Reshaping a minibinder against ornithine aminotransferase

The starting design is a helical minibinder of 92 residues that rests its first, second and fourth helices against ornithine aminotransferase from Betaproteobacteria. All structures and binding outcomes here are computed predictions, not measurements.

Target sequence: MAGGRAAGLFGPGNHGSTFGGNPLACTAALTTLDCIEEEGLLANAERIGALIRQGFAEGLAGTSGVVDIRGHGLMIGVELDRPCGALVAQGLAAGLLINVTGDTVIRLLPPLNFSEADARELVARMLPLIKAFLAG

Starting binder sequence: DLYLLFAAMYIAAYYLAEDDDPDLQRVFEVFDEGERNGFSKDILKKFLEASKKFLKKIEKKNDSKEVRIFRRLFRSLARKYGKEVGFDISNV

Modelled complex:
Amino acid sequence: MAGGRAAGLFGPGNHGSTFGGNPLACTAALTTLDCIEEEGLLANAERIGALIRQGFAEGLAGTSGVVDIRGHGLMIGVELDRPCGALVAQGLAAGLLINVTGDTVIRLLPPLNFSEADARELVARMLPLIKAFLAG
Amino acid sequence: DLYLLFAAMYIAAYYLAEDDDPDLQRVFEVFDEGERNGFSKDILKKFLEASKKFLKKIEKKNDSKEVRIFRRLFRSLARKYGKEVGFDISNV
């Protein structure tokens, strides 16, 4: 439970801005921006999460020991056929914050504003770690 | 999609985390219980209650982008499912 919340390599992004000036006008504008931002963040999570899952599916195709690749938005699970807790430490050494759940499931929790470029980098770094783990 | 909202709320809370905040830990514990056992009406109610308690604490401390995101996601979840699970939404 606690390991996944360490100050992370994919830690919090920049804080959102607020409008200055008239407090009432700022409140109304902030509420409108929050609604649009929420819808955009959920759409981003779904789209970028799908890109990540696709990248793992393509990059791990034919790799023995991968049971499933799944997720909901940016909560990503890669299930292996064996206990994989060692990937937590190996991930940290490679600059990645990785959780393992249920002994065998890699869980990744990219921030909600994760970009397409961030997704490509995450997959590029994760693929060799997963393959090396399964090979050895 | 209910699971998209859950995942987004977990992620928003994850990036608000301070290691020693018991209210935040409760939110994660209830989510993990739901993930293991399925999100029954009781678990969803507990999740909304824990999230409300945590939100009330953190919105007094600041109005960061992460707090605003968590608040919006909480409101979306509560408005969509709160009545079904017996969670009071009159002030959501």

In the binder's first helix, Ile11 sits among target Leu74, Met75, Leu109, Pro111 and Leu112. In its second, Asp32 and Glu35 pair with target Arg107. In its fourth, Lys65, Arg68 and Arg72 form salt bridges with target Glu37, Asp34 and Glu38, respectively. Each variant makes replacements in the working design, the best binder so far, and is compared with it.

Is predicted binding lower or higher after F28W and K65E? Lower. In the second helix, Trp28 trades phenylalanine's contact with target Arg5 for Met75, Thr101 and Arg107, while the pose shifts and binder Asp32 loses its salt bridge. Binder Glu65 gives up the pairing with target Glu37, which may now repel it.

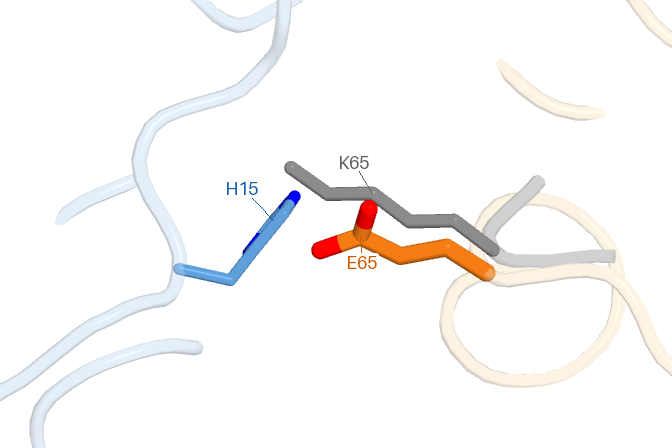
K65E with target His15, the old binder overlaid on the new pose; old side chains are gray, new ones orange and target residues blue. These views use one predicted model apiece and draw its polar contacts as dashes; the text counts only contacts that most of the models share.

How do L4R, Q25K, S76L and V85L affect the computed favourability of binding? It falls sharply, and no reliable pose emerges. Binder Leu4 had lain against target Leu42, and binder Ser76 had hydrogen-bonded to target Glu38; the other positions made little contact. Putting charge beside a leucine and hydrocarbon beside an acid may mismatch both sites.

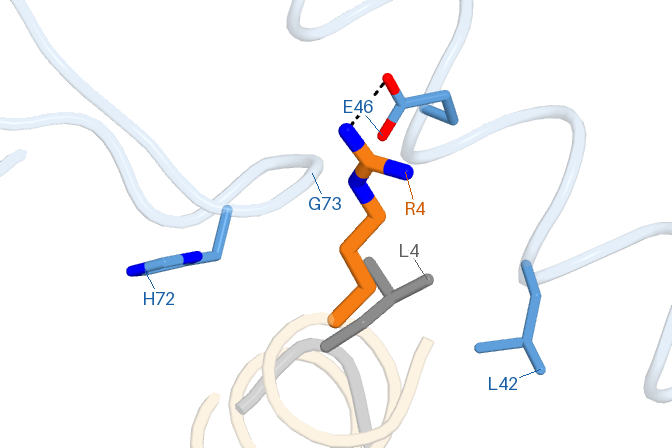
L4R with target Leu42, Glu46, His72 and Gly73.

What is the verdict on Y15Q, K65R and E66N? Favourable; predicted binding goes up, and this becomes the working design. In the first helix, Gln15 still meets target Pro111 but loses tyrosine's hydrogen bond to the Leu109 backbone. Binder Arg65 preserves the bridge to target Glu37, and position 66 stays out of steady contact. The pose shifts, but these contacts do not explain the gain.

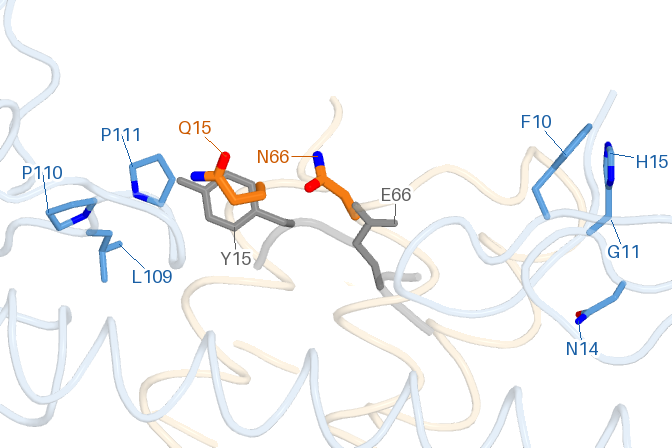
Y15Q and E66N with target residues including Leu109, Pro110 and Pro111.

Is the design expected to bind better with I11R, R72V and R75Y? No, far worse, with no dependable placement. Arginine brings charge to the hydrophobic patch that binder Ile11 filled, a likely burial penalty. In the fourth helix, valine cannot reproduce the salt bridge Arg72 now makes with target Asp34, while Arg75 had no lasting contact.

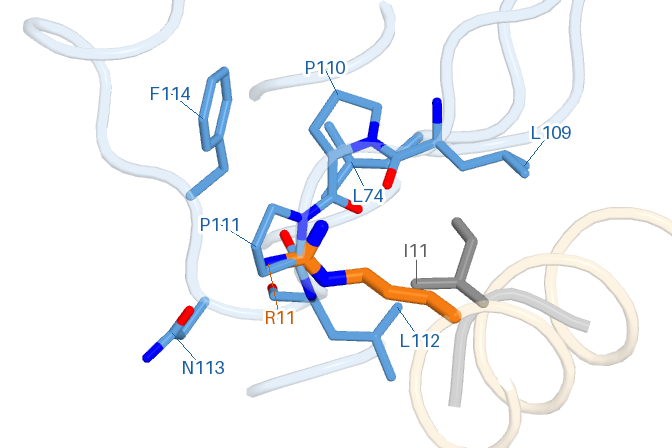
I11R overlaid on the earlier pose, with target residues including Leu74, Leu109 and Leu112.

L5F, I11N and R71Q: keep or toss? Toss; modelled binding worsens greatly. Binder Phe5 retains target Leu42 and adds Glu38, while binder position 71 remains uninvolved. Binder Asn11 hydrogen-bonds to the backbone of target Leu74 and Pro110 but surrenders much of isoleucine's packing, and binder Tyr10 loses a hydrogen bond to target Arg107. The new polar bonds seem a poor exchange for hydrophobic burial.

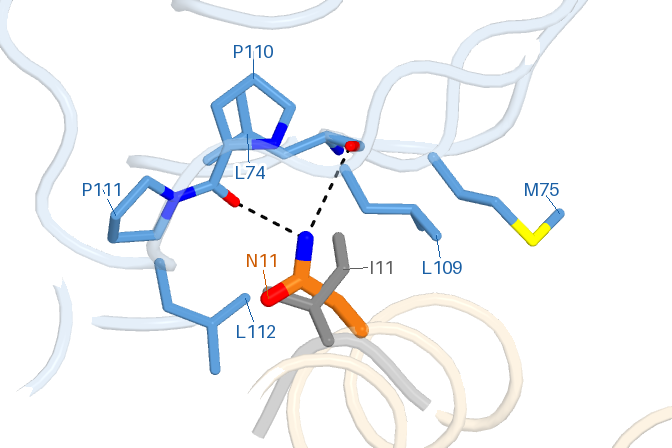
I11N with target Leu74, Met75 and Leu109 through Leu112.

Are L4P and R72Q likely to make the binder stickier? No, it is predicted to be less sticky. Binder Pro4 only grazes target Leu42 and Glu46, where leucine fitted closely, and proline may disturb the first helix. Binder Gln72 still touches target Asp34, without the salt bridge.

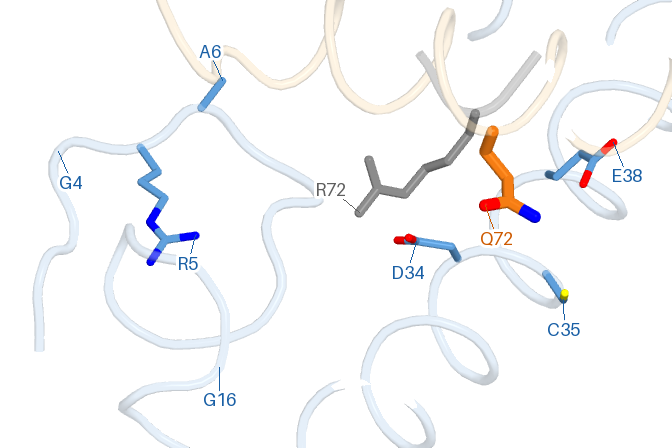
R72Q with target residues including Asp34, Cys35 and Glu38.

Does computed binding end up lower or higher with A12E and R72A? Higher, so both join the working design. In the first helix, position 12 brushes target Leu112 before and after. Binder Ala72 drops the bridge to target Asp34 and settles against Glu38, while binder Ile69 gains contact with target Glu37. The bridge appears dispensable, and a smaller side chain may let the fourth helix seat better, though neither replacement is tested alone.

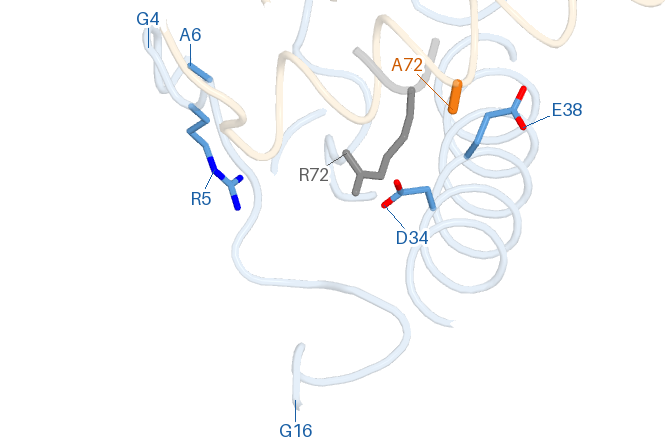
R72A with target residues including Asp34 and Glu38.

What happens to the favourability of binding with A8G, Y14K, R65K and N66H? It drops steeply in the prediction. In the first helix, Gly8 loses most of alanine's contact with target Leu112, and Lys14 keeps target Leu109 but lacks tyrosine's hydrogen bond to Asn99. Binder Lys65 still pairs with target Glu37, and binder His66 makes no steady contact. A loosened first helix may explain the shifted pose, which also separates binder Ile11 from target Met75 and breaks binder Arg68's salt bridge.

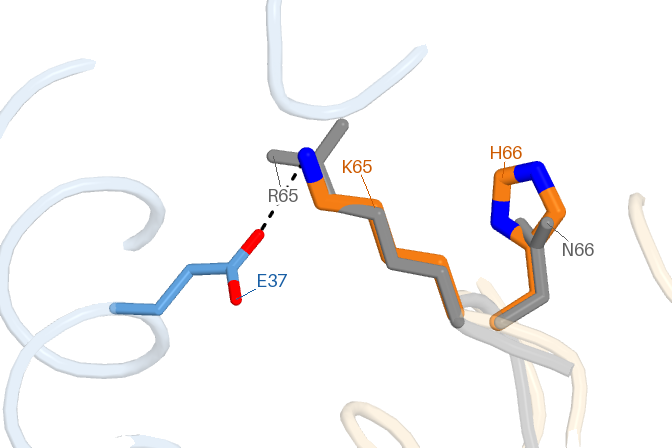
R65K and N66H with target Glu37, the old binder overlaid on the new pose.

How should L4F, I11A, R65Q and I69Y be judged? Very unfavourable; predicted binding plunges, and the pose is uncertain. Alanine probably underfills the site of binder Ile11, and glutamine lacks the charge to pair with target Glu37. The new rings may also crowd target Leu42 and Leu41, the respective partners of binder Leu4 and Ile69.

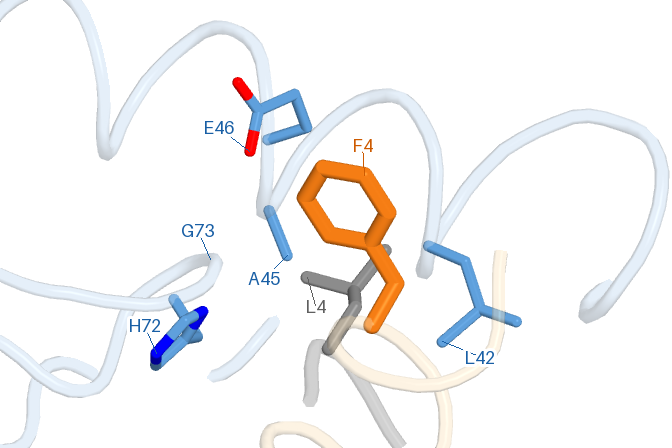
L4F with target Leu42, Ala45, Glu46, His72 and Gly73.

Do Y10F, Y14F and R68L give better modelled binding? No, much worse. Both first-helix rings still touch the target, but without the hydroxyls that bonded to its Arg107 and Asn99. Binder Leu68 leaves target Asp34, and binder Arg65 loses its bridge as the pose moves. These polar links may together hold the helices in register.

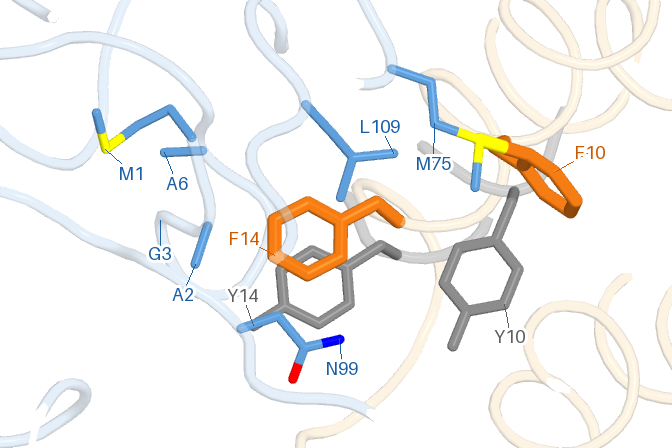
Y14F and Y10F with target residues including Met75, Asn99 and Leu109.

Keep or toss Y3E, I11S and S76L? Toss; expected binding is far weaker, and no convincing complex forms. Binder Tyr3 had leaned on target His72, while binder Ser76 only skimmed target Glu38. Small, polar serine in place of binder Ile11 is a plausible cause, since it would leave the hydrophobic patch poorly covered.

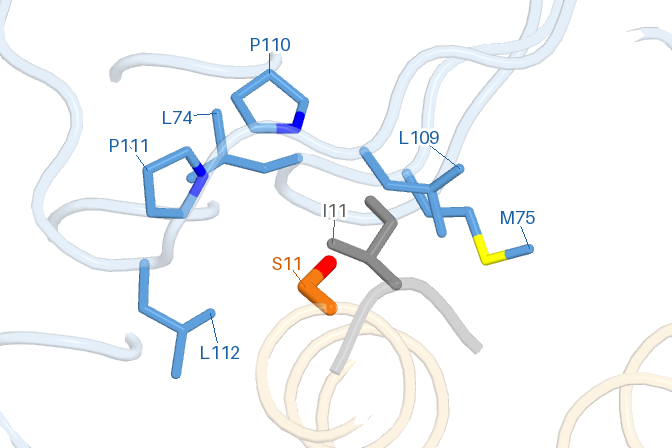
I11S with target Leu74, Met75 and Leu109 through Leu112.

Would Y10Q, Q15V, R65L and I69F make the binder stickier? No, far less sticky by prediction, with no trustworthy pose. The binder gives up the Tyr10 ring that covered target Met75 and Leu109, and the charge that paired with target Glu37. Phenylalanine may also fit poorly where binder Ile69 met target Leu41. Binder Gln15 had little contact to lose.

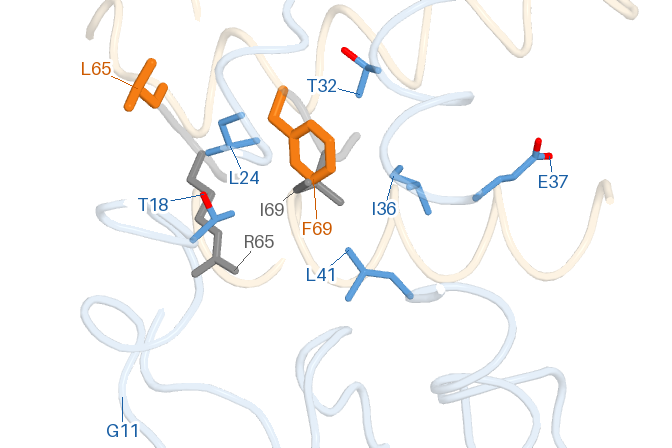
I69F and R65L with target residues including Ile36, Glu37 and Leu41.

Is modelled binding lower or higher after L5M, D32A and E35A? Much lower, and the binder cannot be placed with confidence. Methionine preserves the hydrophobic character facing target Leu42, so the likelier cause is removal of the second-helix acids that pair with target Arg107.

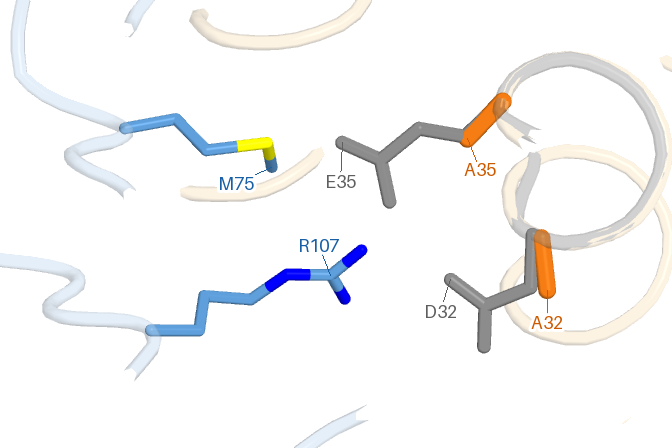
E35A and D32A overlaid on the earlier pose, with target Met75 and Arg107.

How does the computed favourability of binding respond to R65I and I69K? It goes far down. Swapping charged and hydrophobic character in the fourth helix costs the bridge to target Glu37 and the contact with Leu41, suggesting that each needs its matching partner. The shift also draws binder Ala7 away from target His72, and binder Tyr10 from target Arg107 and Leu109.

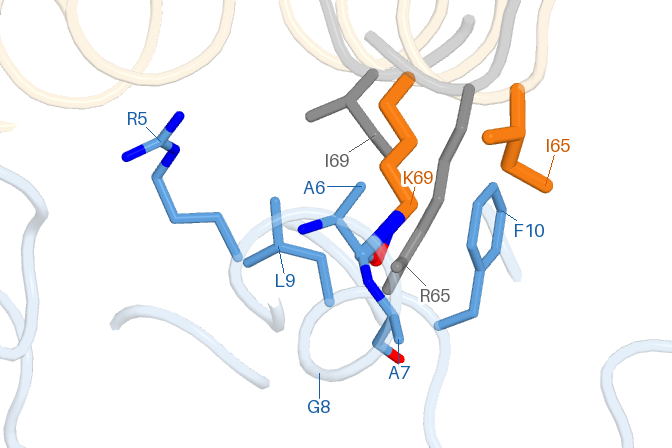
I69K and R65I with target Arg5 through Phe10, the old binder overlaid on the new pose.

What verdict do L2P, Y3M, D19E and F39P receive? Favourable; predicted binding rises, and all enter the working design. Binder Met3 takes over tyrosine's contact with target His72. Binder Pro2, at the start of the first helix, and loop residues Glu19 and Pro39 make no steady target contact, like their predecessors. Binder Leu4 even loses target Leu42, so the contacts leave the gain unexplained.

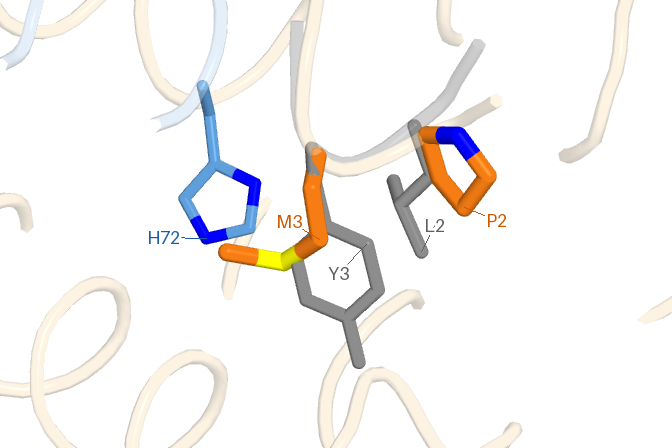
Y3M and L2P with target His72.

Is binding predicted to be better with A7V, F31E and I69V? No, far worse. Binder Val7 keeps target His72 and adds Met75, but second-helix Glu31 abandons phenylalanine's contact with that methionine, probably because a charge suits it poorly. The shorter binder Val69 reaches target Leu41 but no longer Glu37. The altered pose also breaks binder Tyr10's hydrogen bond and brings binder Arg36 near the like-charged target Arg70.

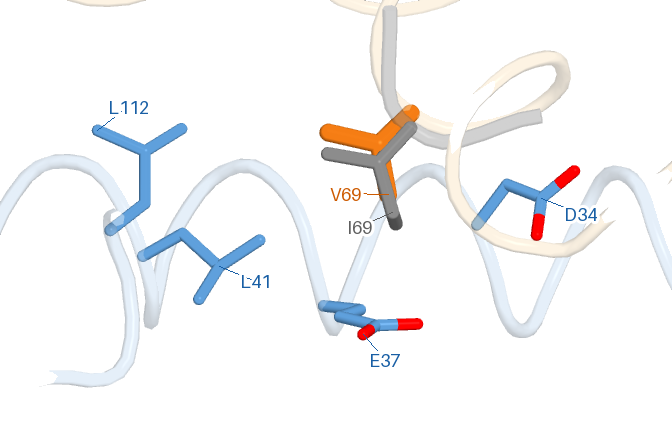
I69V with target Asp34, Glu37, Leu41 and Leu112.

The best design overall carries L2P, Y3M, A12E, Y15Q, D19E, F39P, K65R, E66N and R72A. It is predicted to bind far better than the start, with a confidently modelled interface.

Final binder sequence: DPMLLFAAMYIEAYQLAEEDDPDLQRVFEVFDEGERNGPSKDILKKFLEASKKFLKKIEKKNDSRNVRIFRALFRSLARKYGKEVGFDISNV

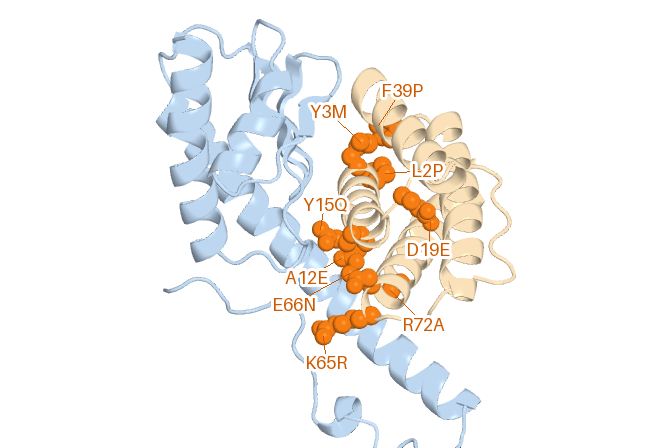
The final complex, with the target pale blue, the binder pale orange and side chains that differ from the start as orange spheres.

What does this target want from a binder? Because replacements come in groups, single-position lessons are inferences. The predictions favour a hydrophobic centre, with binder Ile11 against target Leu74, Met75, Leu109 and Leu112, supported by binder Phe31 and the small Ala7 and Ala8. Around it, they favour tyrosines at binder positions 10 and 14 to hydrogen-bond with target Arg107 and Asn99, and acids at binder positions 32 and 35 to pair with that arginine.

Along the fourth helix, they favour positive side chains at 65 and 68 facing target Glu37 and Asp34, and aliphatic ones at 69 and 73 facing target Leu41 and Leu42. Alanine suffices at binder position 72, and methionine at 3. The predictions argue against making binder position 11 small, polar or charged, putting charge at 31 or 69, or stripping away the tyrosine hydroxyls at 10 and 14 and the salt bridges that remain.